Mutating a minibinder against an archaeal Roadblock/LAMTOR2 protein

The target was a Roadblock/LAMTOR2 domain-containing protein from a Candidatus Helarchaeota archaeon, possibly just one domain of it.

Target sequence: MRKSEVINKGKLYDRILSKIIRKMSTGSVMLLNNDGLKIAEKTCGFNDSDGIWGSANRLLNAGEHAISELSIRKSQFVNQIFESENYLLMVGPINQDISYAILSSKVNKLSLGMLRLCAQNLREQVNDVDSS

Starting binder, 93 residues: FNAFLSKKSPEEQDKMQRDLIQVLYDWAKKNGAPQSFVSIVDAAESAVDKKEDAENPLGDAQYLIMKTKEKQEFKAALKRVNPEVYNWHFGDS

The two are predicted to dock like this:
Amino acid sequence: MRKSEVINKGKLYDRILSKIIRKMSTGSVMLLNNDGLKIAEKTCGFNDSDGIWGSANRLLNAGEHAISELSIRKSQFVNQIFESENYLLMVGPINQDISYAILSSKVNKLSLGMLRLCAQNLREQVNDVDSS
Amino acid sequence: FNAFLSKKSPEEQDKMQRDLIQVLYDWAKKNGAPQSFVSIVDAAESAVDKKEDAENPLGDAQYLIMKTKEKQEFKAALKRVNPEVYNWHFGDS
């Protein structure tokens, strides 16, 4: 991939993440590569999000392992959802190269249904960028 | 969505939610959606009628649509019926 095409994908990813982060007062949305390194990130209301992407990668690896153990049921891994008192964390695969993490404070008043919709839109739009 | 709606007058909040619900019902009828889908839309409508939080069933219904081949029909219909509700869910800004 040429250097100019890599820069263009980065701008498109940033636009996609901005659509979700604009729905939040406090949270973070990120894309991760297979090694767990951030490809793109948008964060609001936090000063430090570095711990989030490390945790997301560990959760993705554990989730993929757990789903592979369910292979006799032919179930595809879609999302992992973790809830604390004040936050919802959603992580999941997008394609072979990219995964996502969404951290949403409960002050955002974004329901689980809306977060699942956000994740589905994110998945679709990133795949559109990757296939072009 | 609730945070976005809270910035609107009560009449606008009601219209925006009911416009979305109507587009969901119309999509379900056109595409022969299963009763399980219709029940989710019914729950959203019931919540709106009772002045309760409808956000979760509204999100769930749209999530299910976005996994189908007919998702672009839904998005186009919502954009036509209520562009502002469409833009919050699916727009660039």

The site comprised a target loop (K109 to S111), the following helix (L112 to E124) and a separate stretch from K19 to S25. It presented hydrophobic M114 and L117 among charged and polar residues. All structures and binding outcomes here were computed, and none was measured. Each mutant of the binder was compared with the reference, the best design up to that point, initially the starting sequence.

Carrying E55→F + L58→E + G59→D, the binder was predicted to bind far worse than the reference. No reliable pose emerged. In the binder's fourth helix, E55 had hydrogen-bonded to the side chain and backbone of target S111, which phenylalanine's ring cannot do. L58 and G59 had grazed target M114, so acids there may also have put charge against a greasy surface.

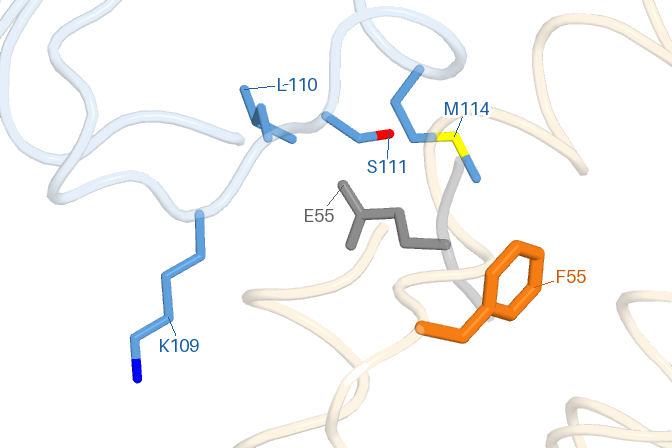
E55→F laid onto the earlier pose near target S111 and M114, with the old side chain gray, the new one orange and target residues blue. In every panel, a dashed line is a polar contact in that particular model; a bond that most other predictions lack is treated as absent in the text.

Next came F1→Y + Q62→I, which sharply worsened predicted binding. The binder's N-terminal F1 had rested on target M114, and Q62, in the fourth helix, on target L117. An added hydroxyl or a stiff, β-branched side chain might have disturbed this packing, but the modelled complex was too uncertain to tell.

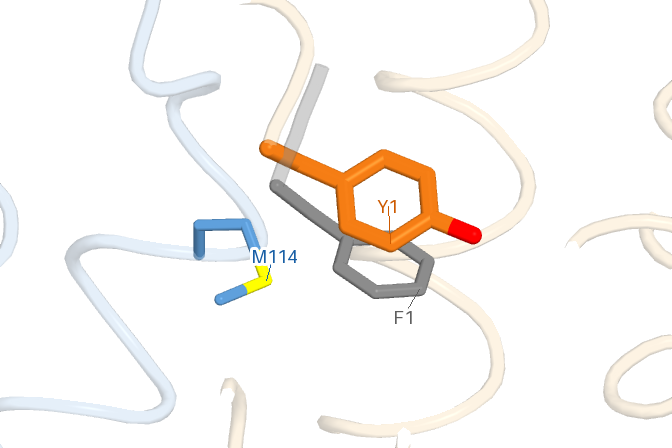
F1→Y beside target M114.

The M66→R + Q72→K + W88→E mutant showed greatly reduced predicted binding. Its placement was unresolved. W88, in the sixth helix, had packed against target K23, L110 and M114, and glutamate offered nothing like that broad ring. M66 had lightly touched the target helix from L117 to E124, and Q72 had brushed E124. Any of the mutations could have contributed.

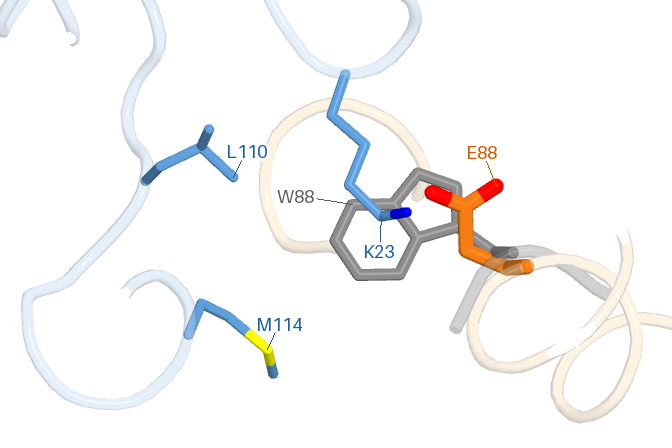
W88→E laid onto the earlier pose near target K23, L110 and M114.

For F1→N + L58→V, the prediction was a steep regression from the reference. Both original residues had touched target M114, L58 only faintly. Polar asparagine and shorter valine plausibly left that methionine less well covered, although there was no dependable pose to confirm it.

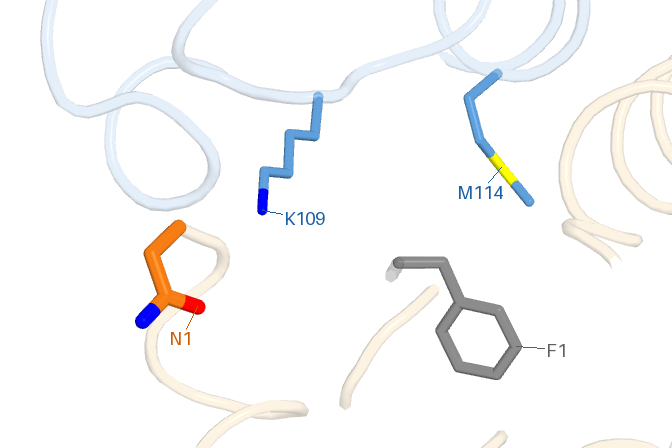
F1→N laid onto the earlier pose near target K109 and M114.

E55→P + L58→I + D92→V probably impaired binding severely, according to the model. It found no convincing arrangement. Proline lacked the carboxylate E55 had offered target S111, and valine could not keep the salt bridge from D92, in the binder's tail, to target K19. Isoleucine reshaped a marginal contact with target M114.

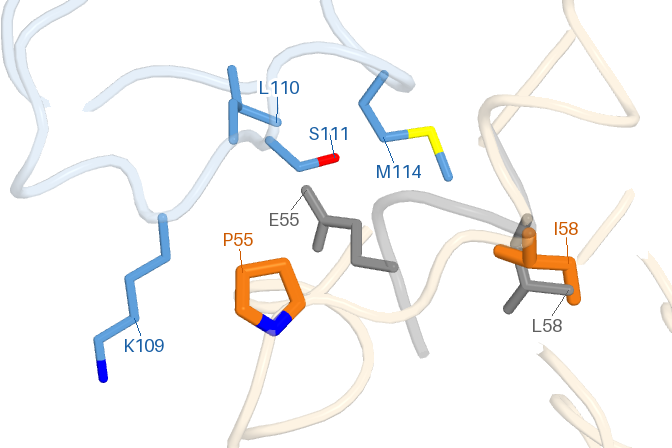
E55→P + L58→I laid onto the earlier pose near target S111 and M114.

With K67→Y + W88→S + G91→Y, the binder was expected to bind much more weakly than the reference. K67 and G91 had only skimmed target Q120 and K19, respectively. Shrinking W88 gave up a large packing surface, while the new tyrosines may have crowded the edges. Without a trustworthy pose, these remained guesses.

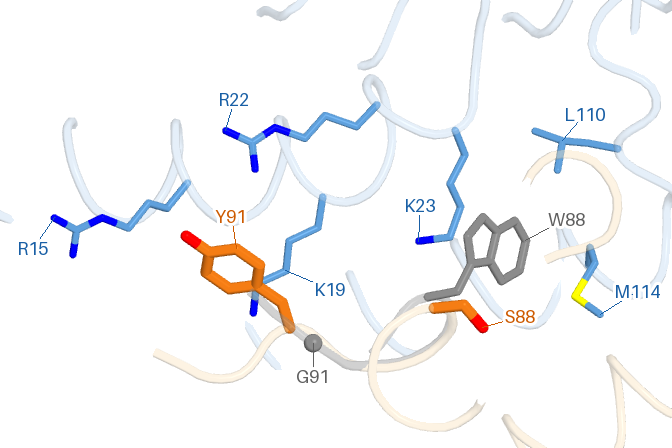
W88→S + G91→Y laid onto the earlier pose near target K19, K23, L110 and M114.

Q62→F + Y63→M + K67→N lowered predicted binding drastically. The mutant had no well-defined position on the target. Y63, in the fourth helix, had lain across target R116, L117 and Q120, a mixed surface suited to a flat ring with a polar tip. Moving the aromatic ring to position 62 apparently did not compensate, though K67 had changed too.

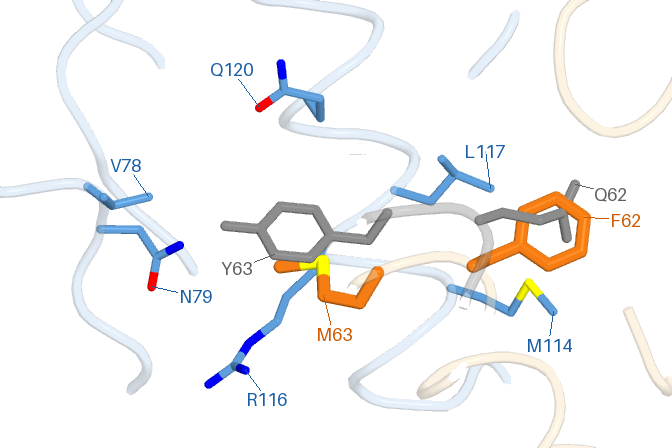
Y63→M + Q62→F near target M114, R116, L117 and Q120.

The F1→M + N56→Y + F90→A mutant showed a large drop in computed binding. N56 had nestled against target S111 and hydrogen-bonded to the backbone of target G113, a close approach that tyrosine might not fit. Alanine removed the ring F90 had laid on target N121, and methionine replaced the one on target M114. The model could not place this mutant reliably.

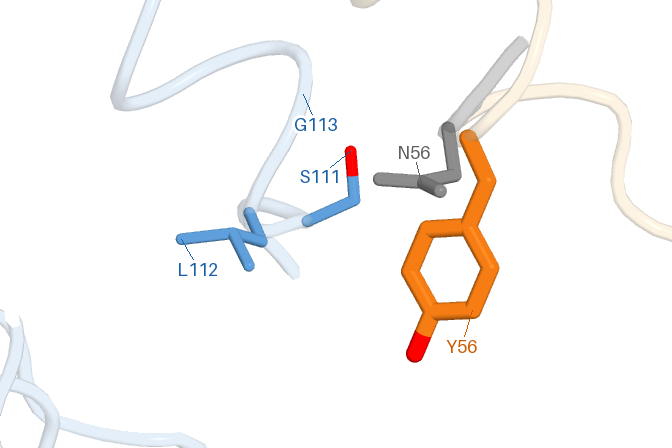
N56→Y laid onto the earlier pose near target S111, L112 and G113.

For F1→L + E55→P + K71→A, predicted binding fell far below the reference. Besides losing E55's carboxylate and F1's ring, this mutant lacked the charge with which K71, in the fifth helix, had paired with target E124. Losing polar anchors at both ends of the target helix could explain why no clear pose formed.

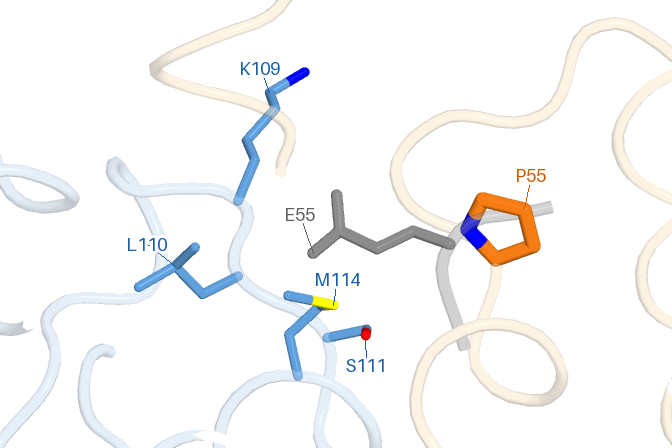
E55→P near target K109, L110, S111 and M114.

F1→L + E55→Y + K71→F was likewise predicted to impair binding heavily. The pose stayed uncertain. Aromatic side chains at 55 and 71 did not rescue the F1→L background, perhaps because added bulk could not replace the polar pairings with target S111 and E124.

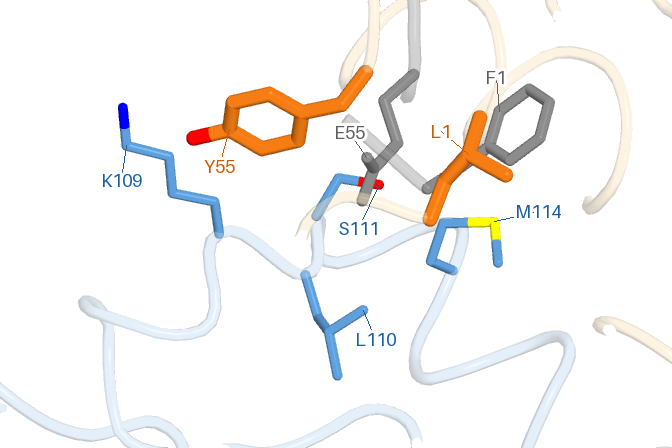
E55→Y + F1→L near target S111 and M114.

Carrying G59→V + H89→E + F90→H, the binder fared far worse than the reference in the prediction. G59 had lain beside target G113, M114 and L117, where valine may have lacked room. In the sixth helix, H89 had packed on target M114 and F90 on target N121, and both became more polar. No credible pose was available to separate these effects.

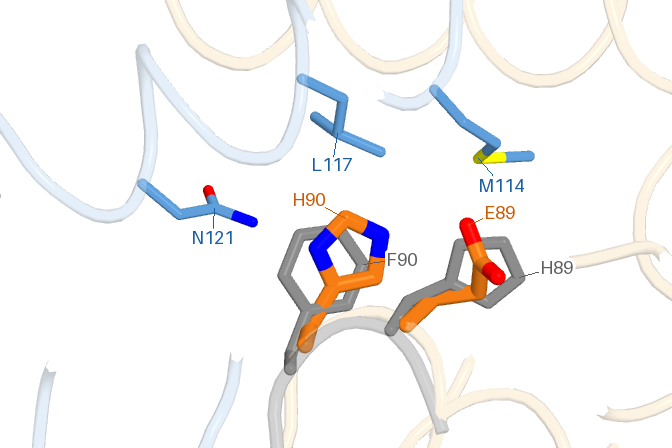
H89→E + F90→H laid onto the earlier pose near target M114, L117 and N121.

Then came A54→P + E55→D, which improved predicted binding. Position 54, in the loop before the fourth helix, made no steady contact as either residue. D55 still packed on target M114 but lost E55's hydrogen bonds to target S111. Binder A3 gained contact with target K109, while N56 eased off target S111 and Y63 off target L117. These contacts did not explain the gain; proline stiffening the loop and aspartate stabilizing the helix start were possibilities. Both mutations entered the reference.

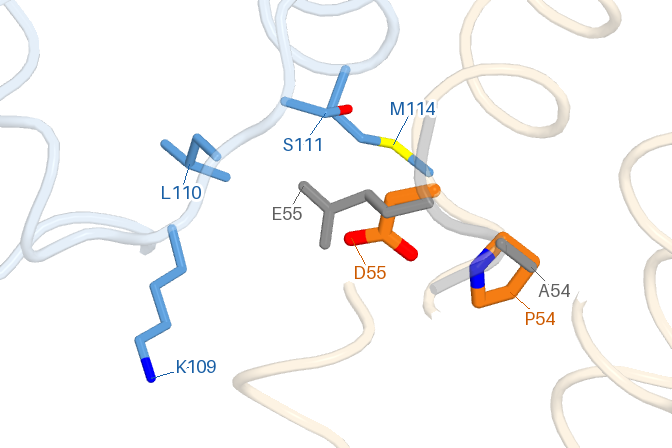
E55→D + A54→P near target K109, L110, S111 and M114.

The A3→L mutant showed improved predicted binding. In the first helix, A3 had packed on target K109, whereas leucine merely grazed target N108. The gains lay elsewhere: the backbones of binder D55 and N56 now hydrogen-bonded to target S111, and N56 packed against it again. The larger side chain may therefore have helped indirectly, by shifting how the binder sat. A3→L was carried forward.

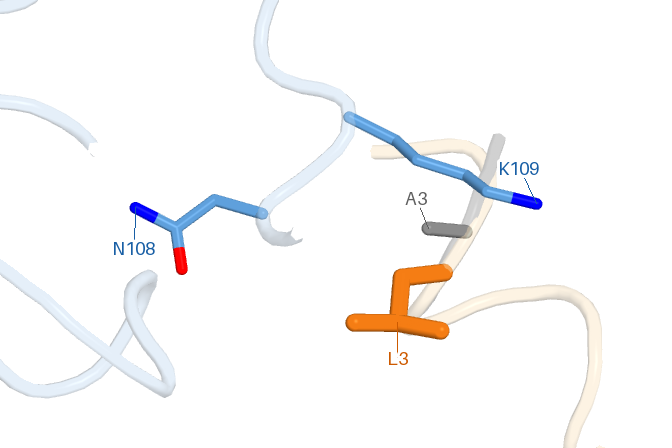
A3→L near target N108 and K109.

For M66→N, the computed result was a large regression from the reference. M66, in the fourth helix, had only brushed target L117, Q120, N121 and E124, yet this change alone left no reliable pose. Such light contacts hardly explained the loss. Methionine may have supported the binder's own packing, and asparagine is both more polar and a poorer helix former.

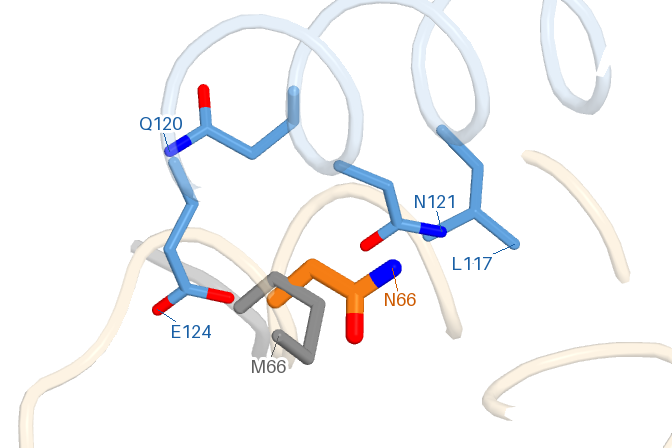
M66→N laid onto the earlier pose near target L117, Q120, N121 and E124.

D60→Q + Q62→M + Q72→K probably improved binding, according to the model. In the fourth helix, Q60 hydrogen-bonded to target R116 in place of D60's salt bridge. M62 reached target M114 as well as L117, plausibly because a flexible, unbranched hydrophobic chain suited that patch. K72 made no steady contact. Binder N2 gained packing and a hydrogen bond at target K109, and L3 met target K23, while W88 lost its packing on target L110 and M114. No mutation could be credited alone, and the whole set joined the reference.

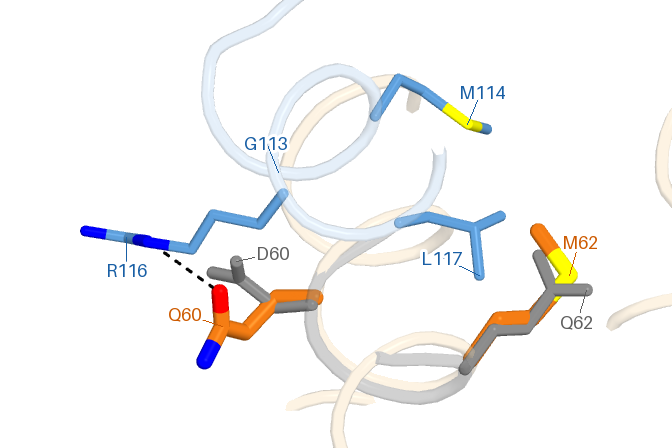
Q62→M + D60→Q near target G113, M114, R116 and L117.

Carrying D55→E + L58→I + K71→R, the binder was predicted to bind worse than the reference. Locally it looked sound: I58 packed on target M114, R71 kept the salt bridge to target E124 and added packing, and K67 reached target Q120. E55 retained the side-chain hydrogen bonds that D55 by then made to target S111. However, the backbones at 55 and 56 lost their bonds to that serine, and N2 left target K109. A looser grip on the target loop may have outweighed the extra packing. The reference was kept.

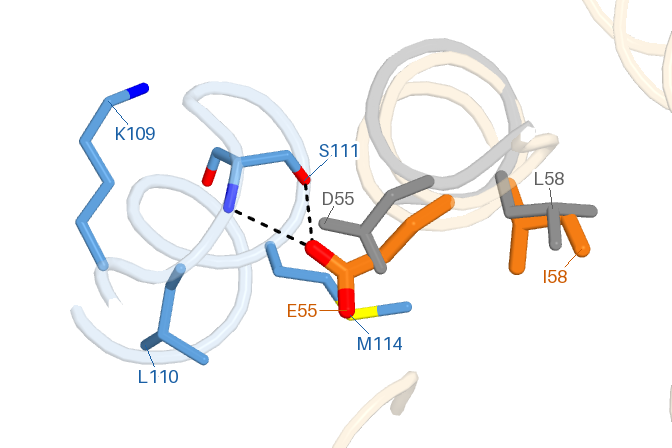
D55→E + L58→I near target K109, L110, S111 and M114.

Next was P57→A, which left predicted binding about the same. Neither residue at this fourth-helix position made steady contact with the target, which could explain the tolerance. Binder K71 gained packing on target E124, while N2 lost packing on target K109 and L3 on target K23 and M24. The mutation was not retained.

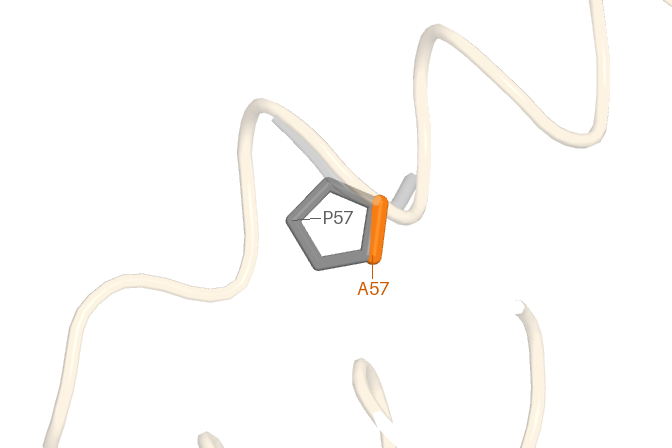
P57→A, with no target residue close enough to be drawn.

The best design carried A3→L + A54→P + E55→D + D60→Q + Q62→M + Q72→K. It was predicted to bind far better than the start, with a confidently modelled interface.

Final sequence: FNLFLSKKSPEEQDKMQRDLIQVLYDWAKKNGAPQSFVSIVDAAESAVDKKEDPDNPLGQAMYLIMKTKEKKEFKAALKRVNPEVYNWHFGDS

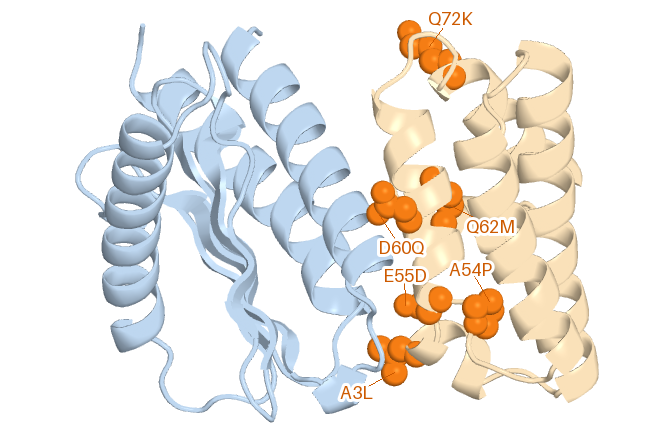
The final complex, with the target pale blue, the binder pale orange and side chains that differ from the start as orange spheres.

For this target, the predictions favored hydrophobic and aromatic cover over M114 and L117, supplied by binder F1, M62, Y63, H89 and F90. They also favored small polar residues, binder D55 and N56, hydrogen-bonding around target S111 and G113, with proline just before them. Binder N2 held target K109, while leucine at 3 and tryptophan at 88 packed on target K23. At the rim, the best design paired a positive residue at 71 with target E124 and an acid at 92 with target K19; neutral glutamine at 60 sufficed for target R116.

The clearest thing to avoid was asparagine in place of binder M66, despite that residue's light contacts. The predictions also disfavored mutants with aromatics or proline at 55, larger residues at 56 or 59, or replacements of F1, Y63, W88 or F90. Those changes always came in combination, so each is a caution rather than an isolated effect.